# Design review: a nanobody against a Dabb family protein

The target was a Dabb family protein from Microbacteriaceae, possibly one domain of a longer chain.

Target sequence: MIRHVVIWELLATEGPEKAAAKITITEALESLVPKIFQIRALSVNPDVGVEGNWDISLTADFDSIDDLLAYKRHPEHVIVGGVIRSLTIRRAAIDFEV

Starting nanobody (VHH, 122 residues): QVQLQESGGGLVQAGGSLRLSCAASGTDFSRSMVGWYRQAPGKEREFVATISSGGSTDYADSVKGRFTISRDNAKNTVYLQMNSLKPEDTAVYYCAVITYDLARGGTRFVYWGQGTQVTVSS

Computed backbone of the complex, before any changes:
């Protein structure tokens, strides 16, 4: 089992725009679960607001590295990736065994 | 433990109809999204249809107008009605349930059934 963790910093800094971006990213990522069969588990979690933290996270589980790579190249993921890039400044990711 | 059991597969002539069932234990389908997927020999498993807990449905383009997903929450069961079957629909059909667990950070978990074979002959 491979766990894929991604964190983002949002472009928006103001309350309403930042909240809307979090909702958009969450819904976009969650929409992938029924479309991409390689996803075994997925959660999207905004930060609770601790100063200096990143803004929003993804945690997703895959059976293998090959399934993770299939997920990353999936056409639906490519579309969602474009949406997220339009709303974010920075991205960091780590993949590990669980 | 979540367990899913598909049934209703078999051999059918092209143009025929078949109804698949997916019965669940260890989860409440009324609060879950449930889907049908299929895998033909030598191909990747692909999306066929989903039904949300609220009853909203979505279909792969290749099955729109021919397949209908439905749910019976009293029986904790989801169905796939397959009409106008084609040889290209030959596959192992899998049921999957997507649960939502607020106690575990709002994580969506996906659980798979064992699959049922559908064979469409010319």
């Amino acid at each position: 089992m491979i766990r894929h963790v991604v964190i983002w910093e949002l472009l928006a800094t103001e309350g309403p725009e930042k909240a809307a971006a979090k909702i958009t990213i969450t819904e976009a990522l969650e929409s992938l679960v029924p479309k991409i069969f390689q996803i075994r588990a997925l959660s999207v979690n905004p930060d609770v607001g601790v100063e200096g933290n990143w803004d929003i996270s993804l945690t997703a589980d895959f059976d293998s590295i090959d399934d993770l790579l299939a997920y990353k190249r999936h056409p639906e993921h490519v579309i969602v990736g474009g949406v997220i890039r339009s709303l974010t400044i920075r991205r960091a990711a780590i993949d590990f065994e669980v | 433990q979540v367990q899913l059991q598909e049934s209703g597969g078999g051999l059918v002539q092209a143009g025929g109809s078949l109804r698949l069932s997916c019965a669940a234990s260890g989860t409440d389908f009324s609060r879950s999204m449930v889907g049908w997927y299929r895998q033909a020999p030598g191909k990747e498993r692909e999306f066929v249809a989903t039904i949300s807990s609220g009853g909203s449905t979505d279909y792969a383009d290749s099955v729109k107008g021919r397949f209908t997903i439905s749910r019976d929450n009293a029986k904790n069961t989801v169905y796939l009605q397959m009409n106008s079957l084609k040889p290209e629909d030959t596959a192992v059909y899998y049921c999957a349930v997507i649960t939502y667990d607020l106690a575990r950070g709002g994580t969506r978990f996906v659980y798979w059934g064992q699959g049922t074979q559908v064979t469409v002959s010319s």

The site ran from a helix (E30, V33, P34, K35) through a loop (I36 to I39) into a strand (R40 to S43, N45), with R3, T59 and D61 on other strands. Numbering is sequential along each chain and follows no antibody scheme. Every structure and binding effect described here was computed, not measured.

In the starting binder, CDR3 lay along the target strand, with R108 and V110 making backbone hydrogen bonds to target L42 and R40. Binder M33, Y37 and I98 gathered around target P34, while framework residues R45 and W112 rested against target F37. Each step mutated the incumbent, the best design up to that point.

## 1. M33->Y

M33->Y replaced a CDR1 methionine that lay against target P34. The variant was thought to leave the binder far less able to bind the target. It could not be placed with confidence, so the cause was uncertain, but a rigid aromatic ring may have been too bulky beside the proline.

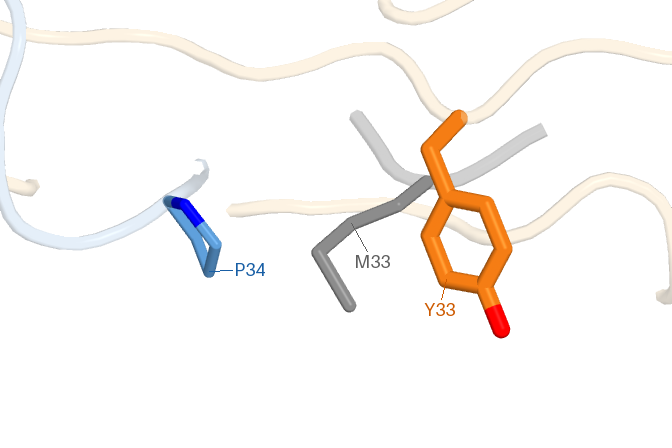
M33->Y beside target P34, with the old side chain in gray, the new one in orange and the target in blue. Each close-up shows one of several predicted models, with close polar atoms joined by dashes; a bond that most other predictions lack is treated as absent in the text.

## 2. M33->L, S52->T, G54->S

M33->L changed the same contact with target P34, while S52->T and G54->S altered CDR2 residues with no steady hold on the target. With these mutations, the design ranked below the incumbent in predicted binding. No reliable pose emerged, and the loss could not be assigned to any one mutation.

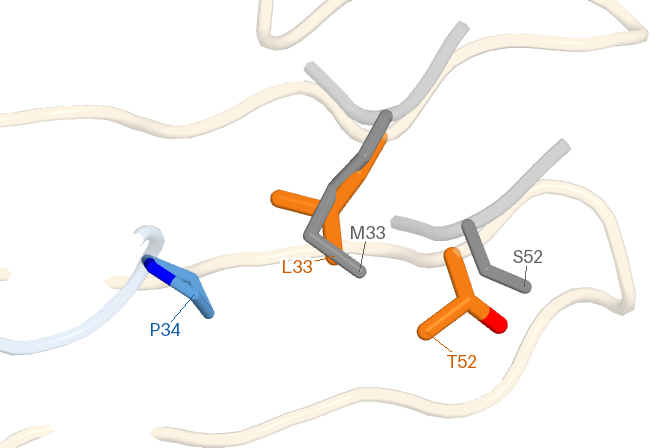
M33->L and S52->T, shown with target P34.

## 3. T107->W

T107->W enlarged a CDR3 residue that had touched only target S43. Swapped into the incumbent, it boosted predicted binding and was carried forward. The tryptophan spread across target R3, A41, L42, S43 and T59, and binder G105 gained a backbone hydrogen bond to S43. The broad indole ring probably covered a stretch of strand surface that threonine was too small to reach.

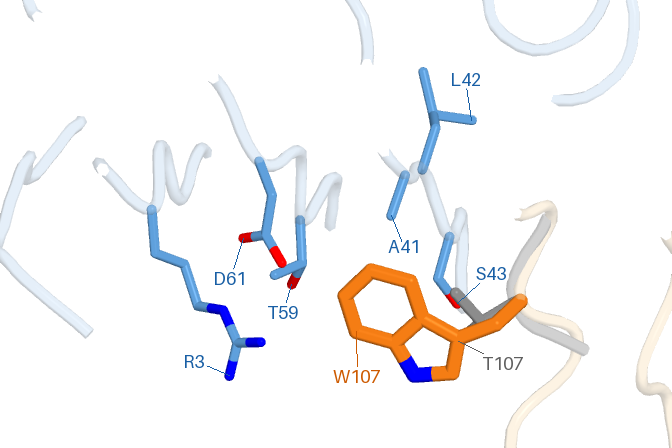
T107->W with target R3, A41, L42, S43, T59 and D61.

## 4. I98->W

I98->W replaced a CDR3 isoleucine that sat against target V33 and P34. What it did, basically, was reduce predicted binding sharply. W98 kept both contacts and binder T50 reached P34, but binder R45 left target F37, and W107 traded target A41 and L42 for E30 and V33. In this background, the extra bulk seemed to shift the binder and pull W107 partly off the strand.

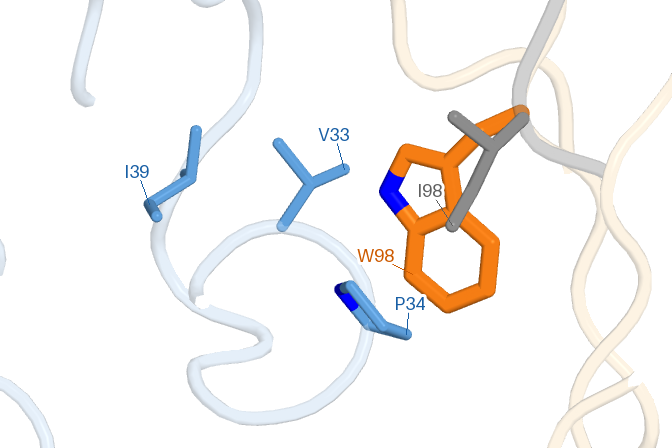
I98->W with target V33, P34 and I39.

## 5. M33->W, I98->L, W107->R

M33->W and I98->L changed two residues touching target P34, and W107->R replaced the ring lying across the target strands. The variant was predicted to leave the binder much less able to bind. It had no dependable pose. Crowding at position 33 and loss of the ring at 107 were both plausible causes, but neither was isolated.

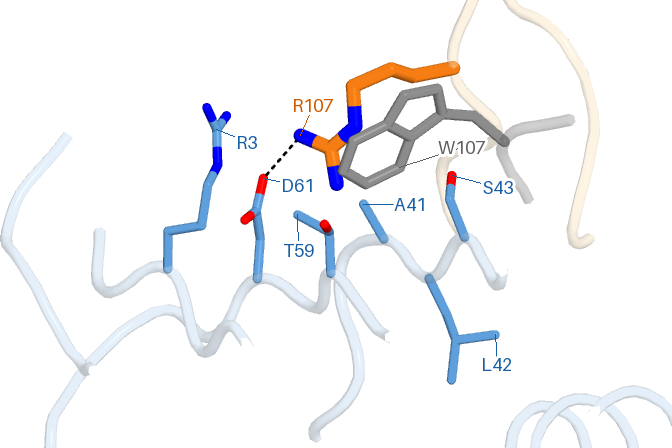
W107->R with target R3, A41, L42, S43, T59 and D61.

## 6. D58->N, G105->L, R108->K

D58->N altered a CDR2 residue that formed a salt bridge with target K35, and G105->L replaced the glycine bonded to target S43. R108->K changed a residue touching target E30, V33 and L42. With all three, the design likely ranked below the incumbent as a binder.

Neither N58 nor L105 held a steady contact. K108 preserved the salt bridge to E30 and the backbone bond to L42 but no longer touched V33. Any of these losses could have contributed.

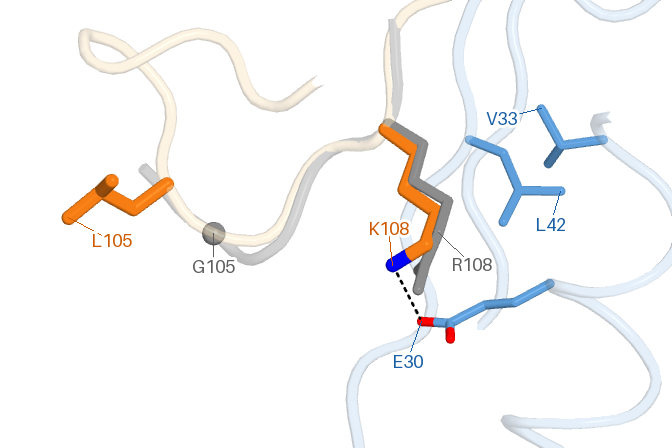
R108->K and G105->L with target E30, V33 and L42.

## 7. G105->K

G105->K changed only the CDR3 glycine whose backbone bonded to target S43. Placed in the incumbent, it impaired modelled binding. The hydrogen bond disappeared, and the lysine merely grazed target S43 and N45. Since the leucine variant had also lost this bond, glycine may have allowed a loop shape that larger residues disfavored.

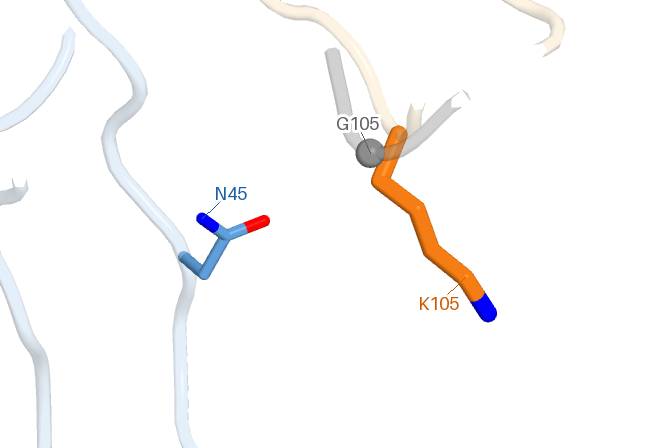
G105->K beside target N45.

## 8. W107->K

W107->K replaced the tryptophan covering target R3, A41, L42, S43 and T59. Its effect was a large drop in predicted binding, and the binder could no longer be positioned reliably. A slender, charged chain was probably a poor substitute for a flat ring, especially near the positive charge of target R3.

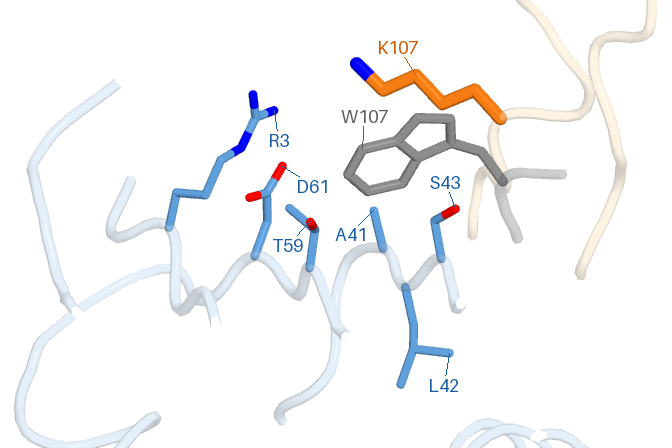
W107->K laid onto the earlier design's pose, with target R3, A41, L42, S43, T59 and D61.

## 9. R108->G

R108->G removed the side chain that paired with target E30 and leaned on V33, at a residue whose backbone bonded to target L42. The variant was expected to leave the binder far less able to bind. No trustworthy pose was found. Glycine offered nothing to pack against the helix, and its flexibility may also have loosened the backbone pairing.

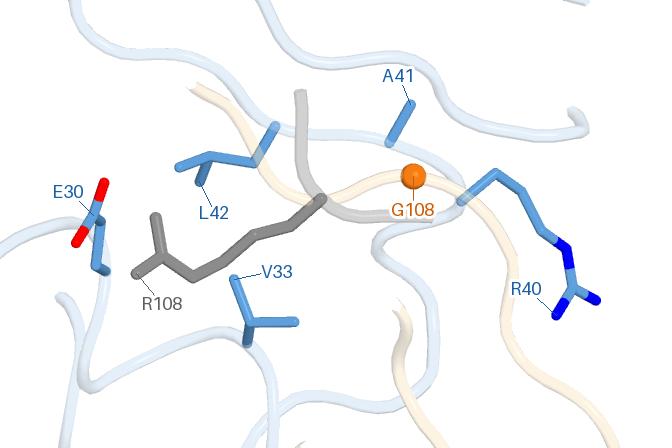
R108->G with target E30, V33, R40, A41 and L42.

## 10. V110->Y

V110->Y replaced a CDR3 valine that both touched target R40 and bonded to its backbone. With tyrosine there, the design ranked far below the incumbent in predicted binding, and its placement was uncertain. Valine is compact and favors strand geometry, so the larger ring may have kept the two backbones from pairing.

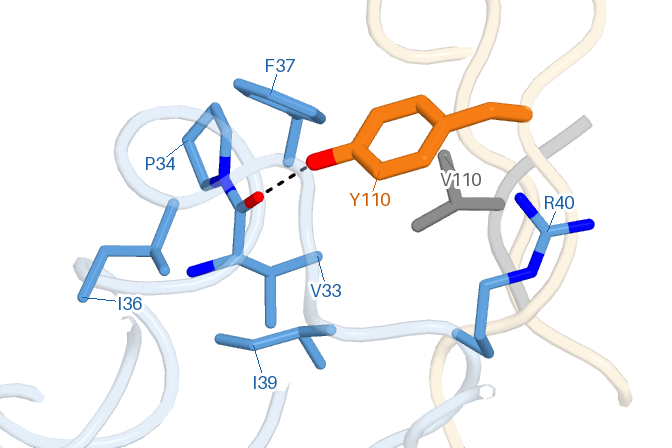
V110->Y with target V33, P34, I36, F37, I39 and R40.

## 11. S52->T, I98->W

S52->T, at a CDR2 position without steady target contact, accompanied I98->W, at the isoleucine against target V33 and P34. Swapped into the incumbent, the pair impaired predicted binding. T52 made no steady contact, and W98 kept the isoleucine's partners. As in step 4, binder T50 reached P34 and W107 left target A41 and L42 for E30 and V33. G105 also lost its bond to target S43. The repeated shift suggested that W98 fitted here only at the expense of the strand contacts.

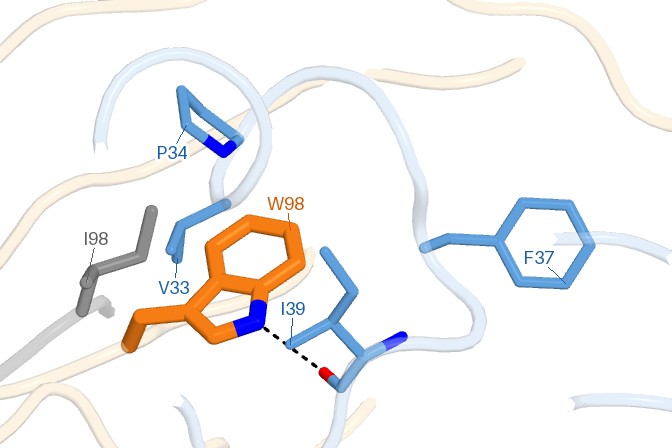
I98->W with target V33, P34, F37 and I39.

## 12. S53->A, W107->T

S53->A changed a CDR2 serine with no stable target contact, and W107->T returned the residue spanning the target strands to threonine. What the pair did was greatly reduce computed binding. No pose was convincing. Given steps 3 and 8, losing the indole was the likelier cause, although S53->A was never tested alone.

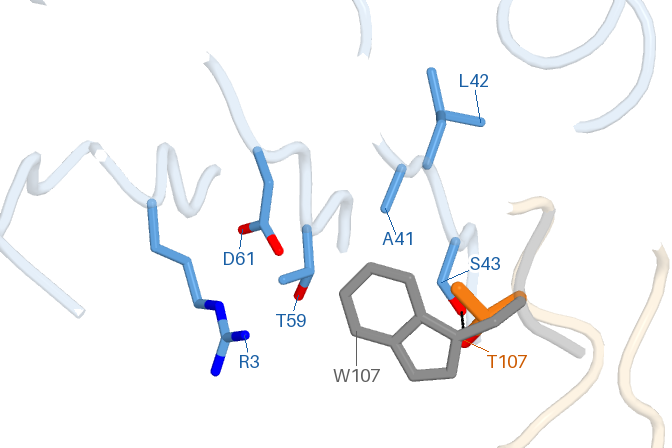
W107->T with target R3, A41, L42, S43, T59 and D61.

## 13. M33->I, R108->W

M33->I replaced the methionine on target P34, and R108->W replaced the arginine that touched target V33 and formed a salt bridge with E30. The variant was thought to leave the binder better able to bind, and it became the incumbent.

W108 hydrogen-bonded to E30, lay against E30, V33 and L42, and kept the backbone bond to L42. Binder G106 gained a backbone bond to target S43, while I33 had no steady contact. The indole plausibly suited this mixed patch by offering a donor to the glutamate and a nonpolar face to its neighbors, but the two mutations were not separated.

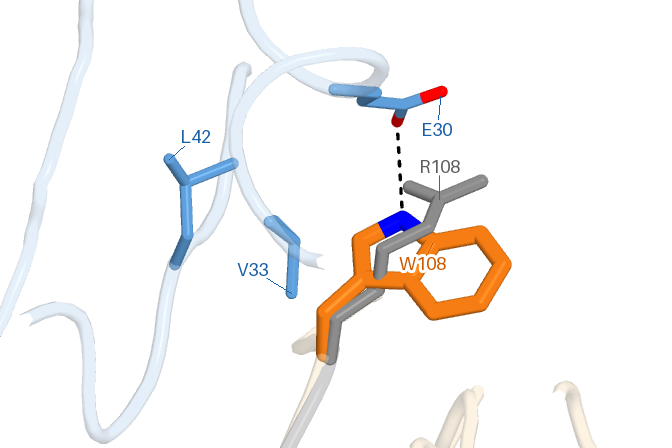
R108->W with target E30, V33 and L42.

## 14. S52->T, I98->W, R104->S

S52->T and I98->W returned, joined by R104->S in CDR3. Of the old residues, only I98 steadily touched the target, at V33 and P34. With these mutations, the design likely ranked above the incumbent as a binder, and all three were kept.

W98 retained both contacts and added a hydrogen bond to the backbone of target V33, while binder Y37 gained one to the backbone of target K35. This time W107 lost no contacts. The design differed from that of step 11 by I33, S104 and W108, so one or more of these presumably let the ring settle. Extra room from the shorter residue at 33 was one untested possibility.

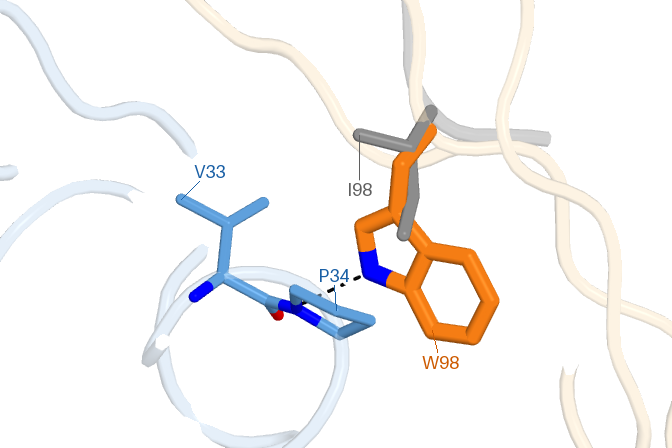
I98->W with target V33 and P34.

## 15. I33->V

I33->V trimmed one carbon from the CDR1 isoleucine, which in the new incumbent rested on target P34. What it did, basically, was reduce predicted binding. The valine only brushed P34 and was probably too short to fill the space beside it.

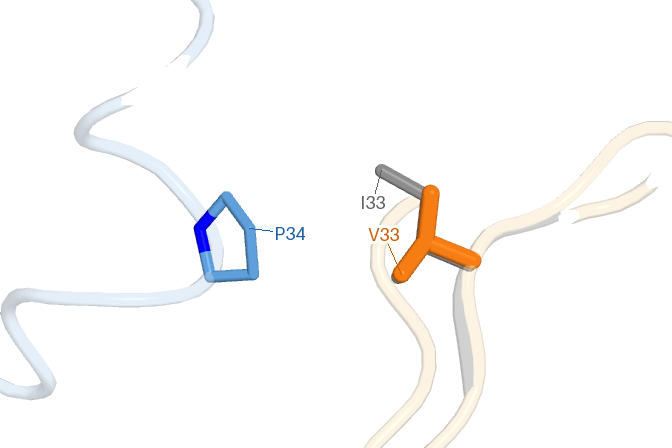
I33->V beside target P34.

## 16. I33->V, W108->N, F109->N

I33->V, at the contact with target P34, was combined with W108->N and F109->N, which replaced CDR3 rings lying on target E30 and V33 and on A41, respectively. The variant was predicted to leave the binder far less able to bind. It gave no credible pose. Small polar side chains probably could not replace the aromatic packing, though each mutation's share remained unknown.

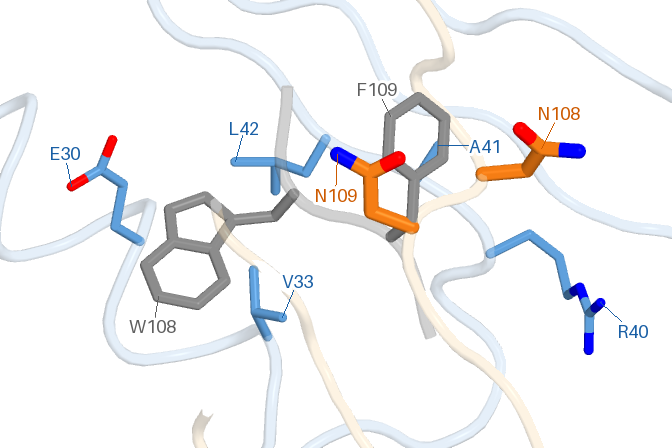
W108->N and F109->N laid onto the earlier design's pose, with target E30, V33, R40, A41 and L42.

## The final design

The best design was that of step 14, carrying M33->I, S52->T, I98->W, R104->S, T107->W and R108->W. Its predicted binding was far better than that of the starting nanobody, and its interface was modelled with confidence.

Final sequence: QVQLQESGGGLVQAGGSLRLSCAASGTDFSRSIVGWYRQAPGKEREFVATITSGGSTDYADSVKGRFTISRDNAKNTVYLQMNSLKPEDTAVYYCAVWTYDLASGGWWFVYWGQGTQVTVSS

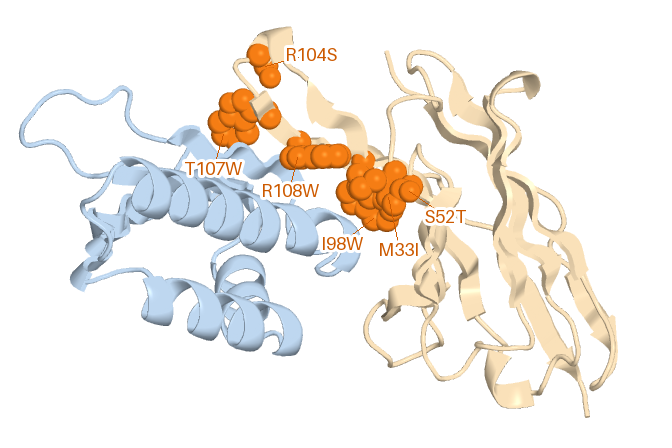
The whole final complex, with the target in pale blue, the binder in pale orange and the side chains that differ from the start as orange spheres.

## What this target wanted from a binder

The predictions favored a CDR3 paired backbone to backbone with target R40 and L42 and carrying broad aromatic side chains. Binder W107 covered the strand surface and gave the only gain traced to a single mutation. Position 108 suited a large residue able to bond with target E30 while touching V33, and it needed no positive charge. F109 lay on target A41, and compact V110 on R40.

Around target P34, the predictions favored a medium-sized nonpolar residue at binder position 33, either methionine or isoleucine. Tryptophan at 98 was favored only in the design that also held I33, T52, S104 and W108. Framework residues Y37, E44, R45 and W112 surrounded target F37 and were never varied.

The predictions argued against aromatic bulk or valine at 33, tyrosine at 110, long side chains at 105, small or positively charged residues at 107, and small residues at 108. Added bulk near the helix was favored only when CDR3 kept its contacts along the strand.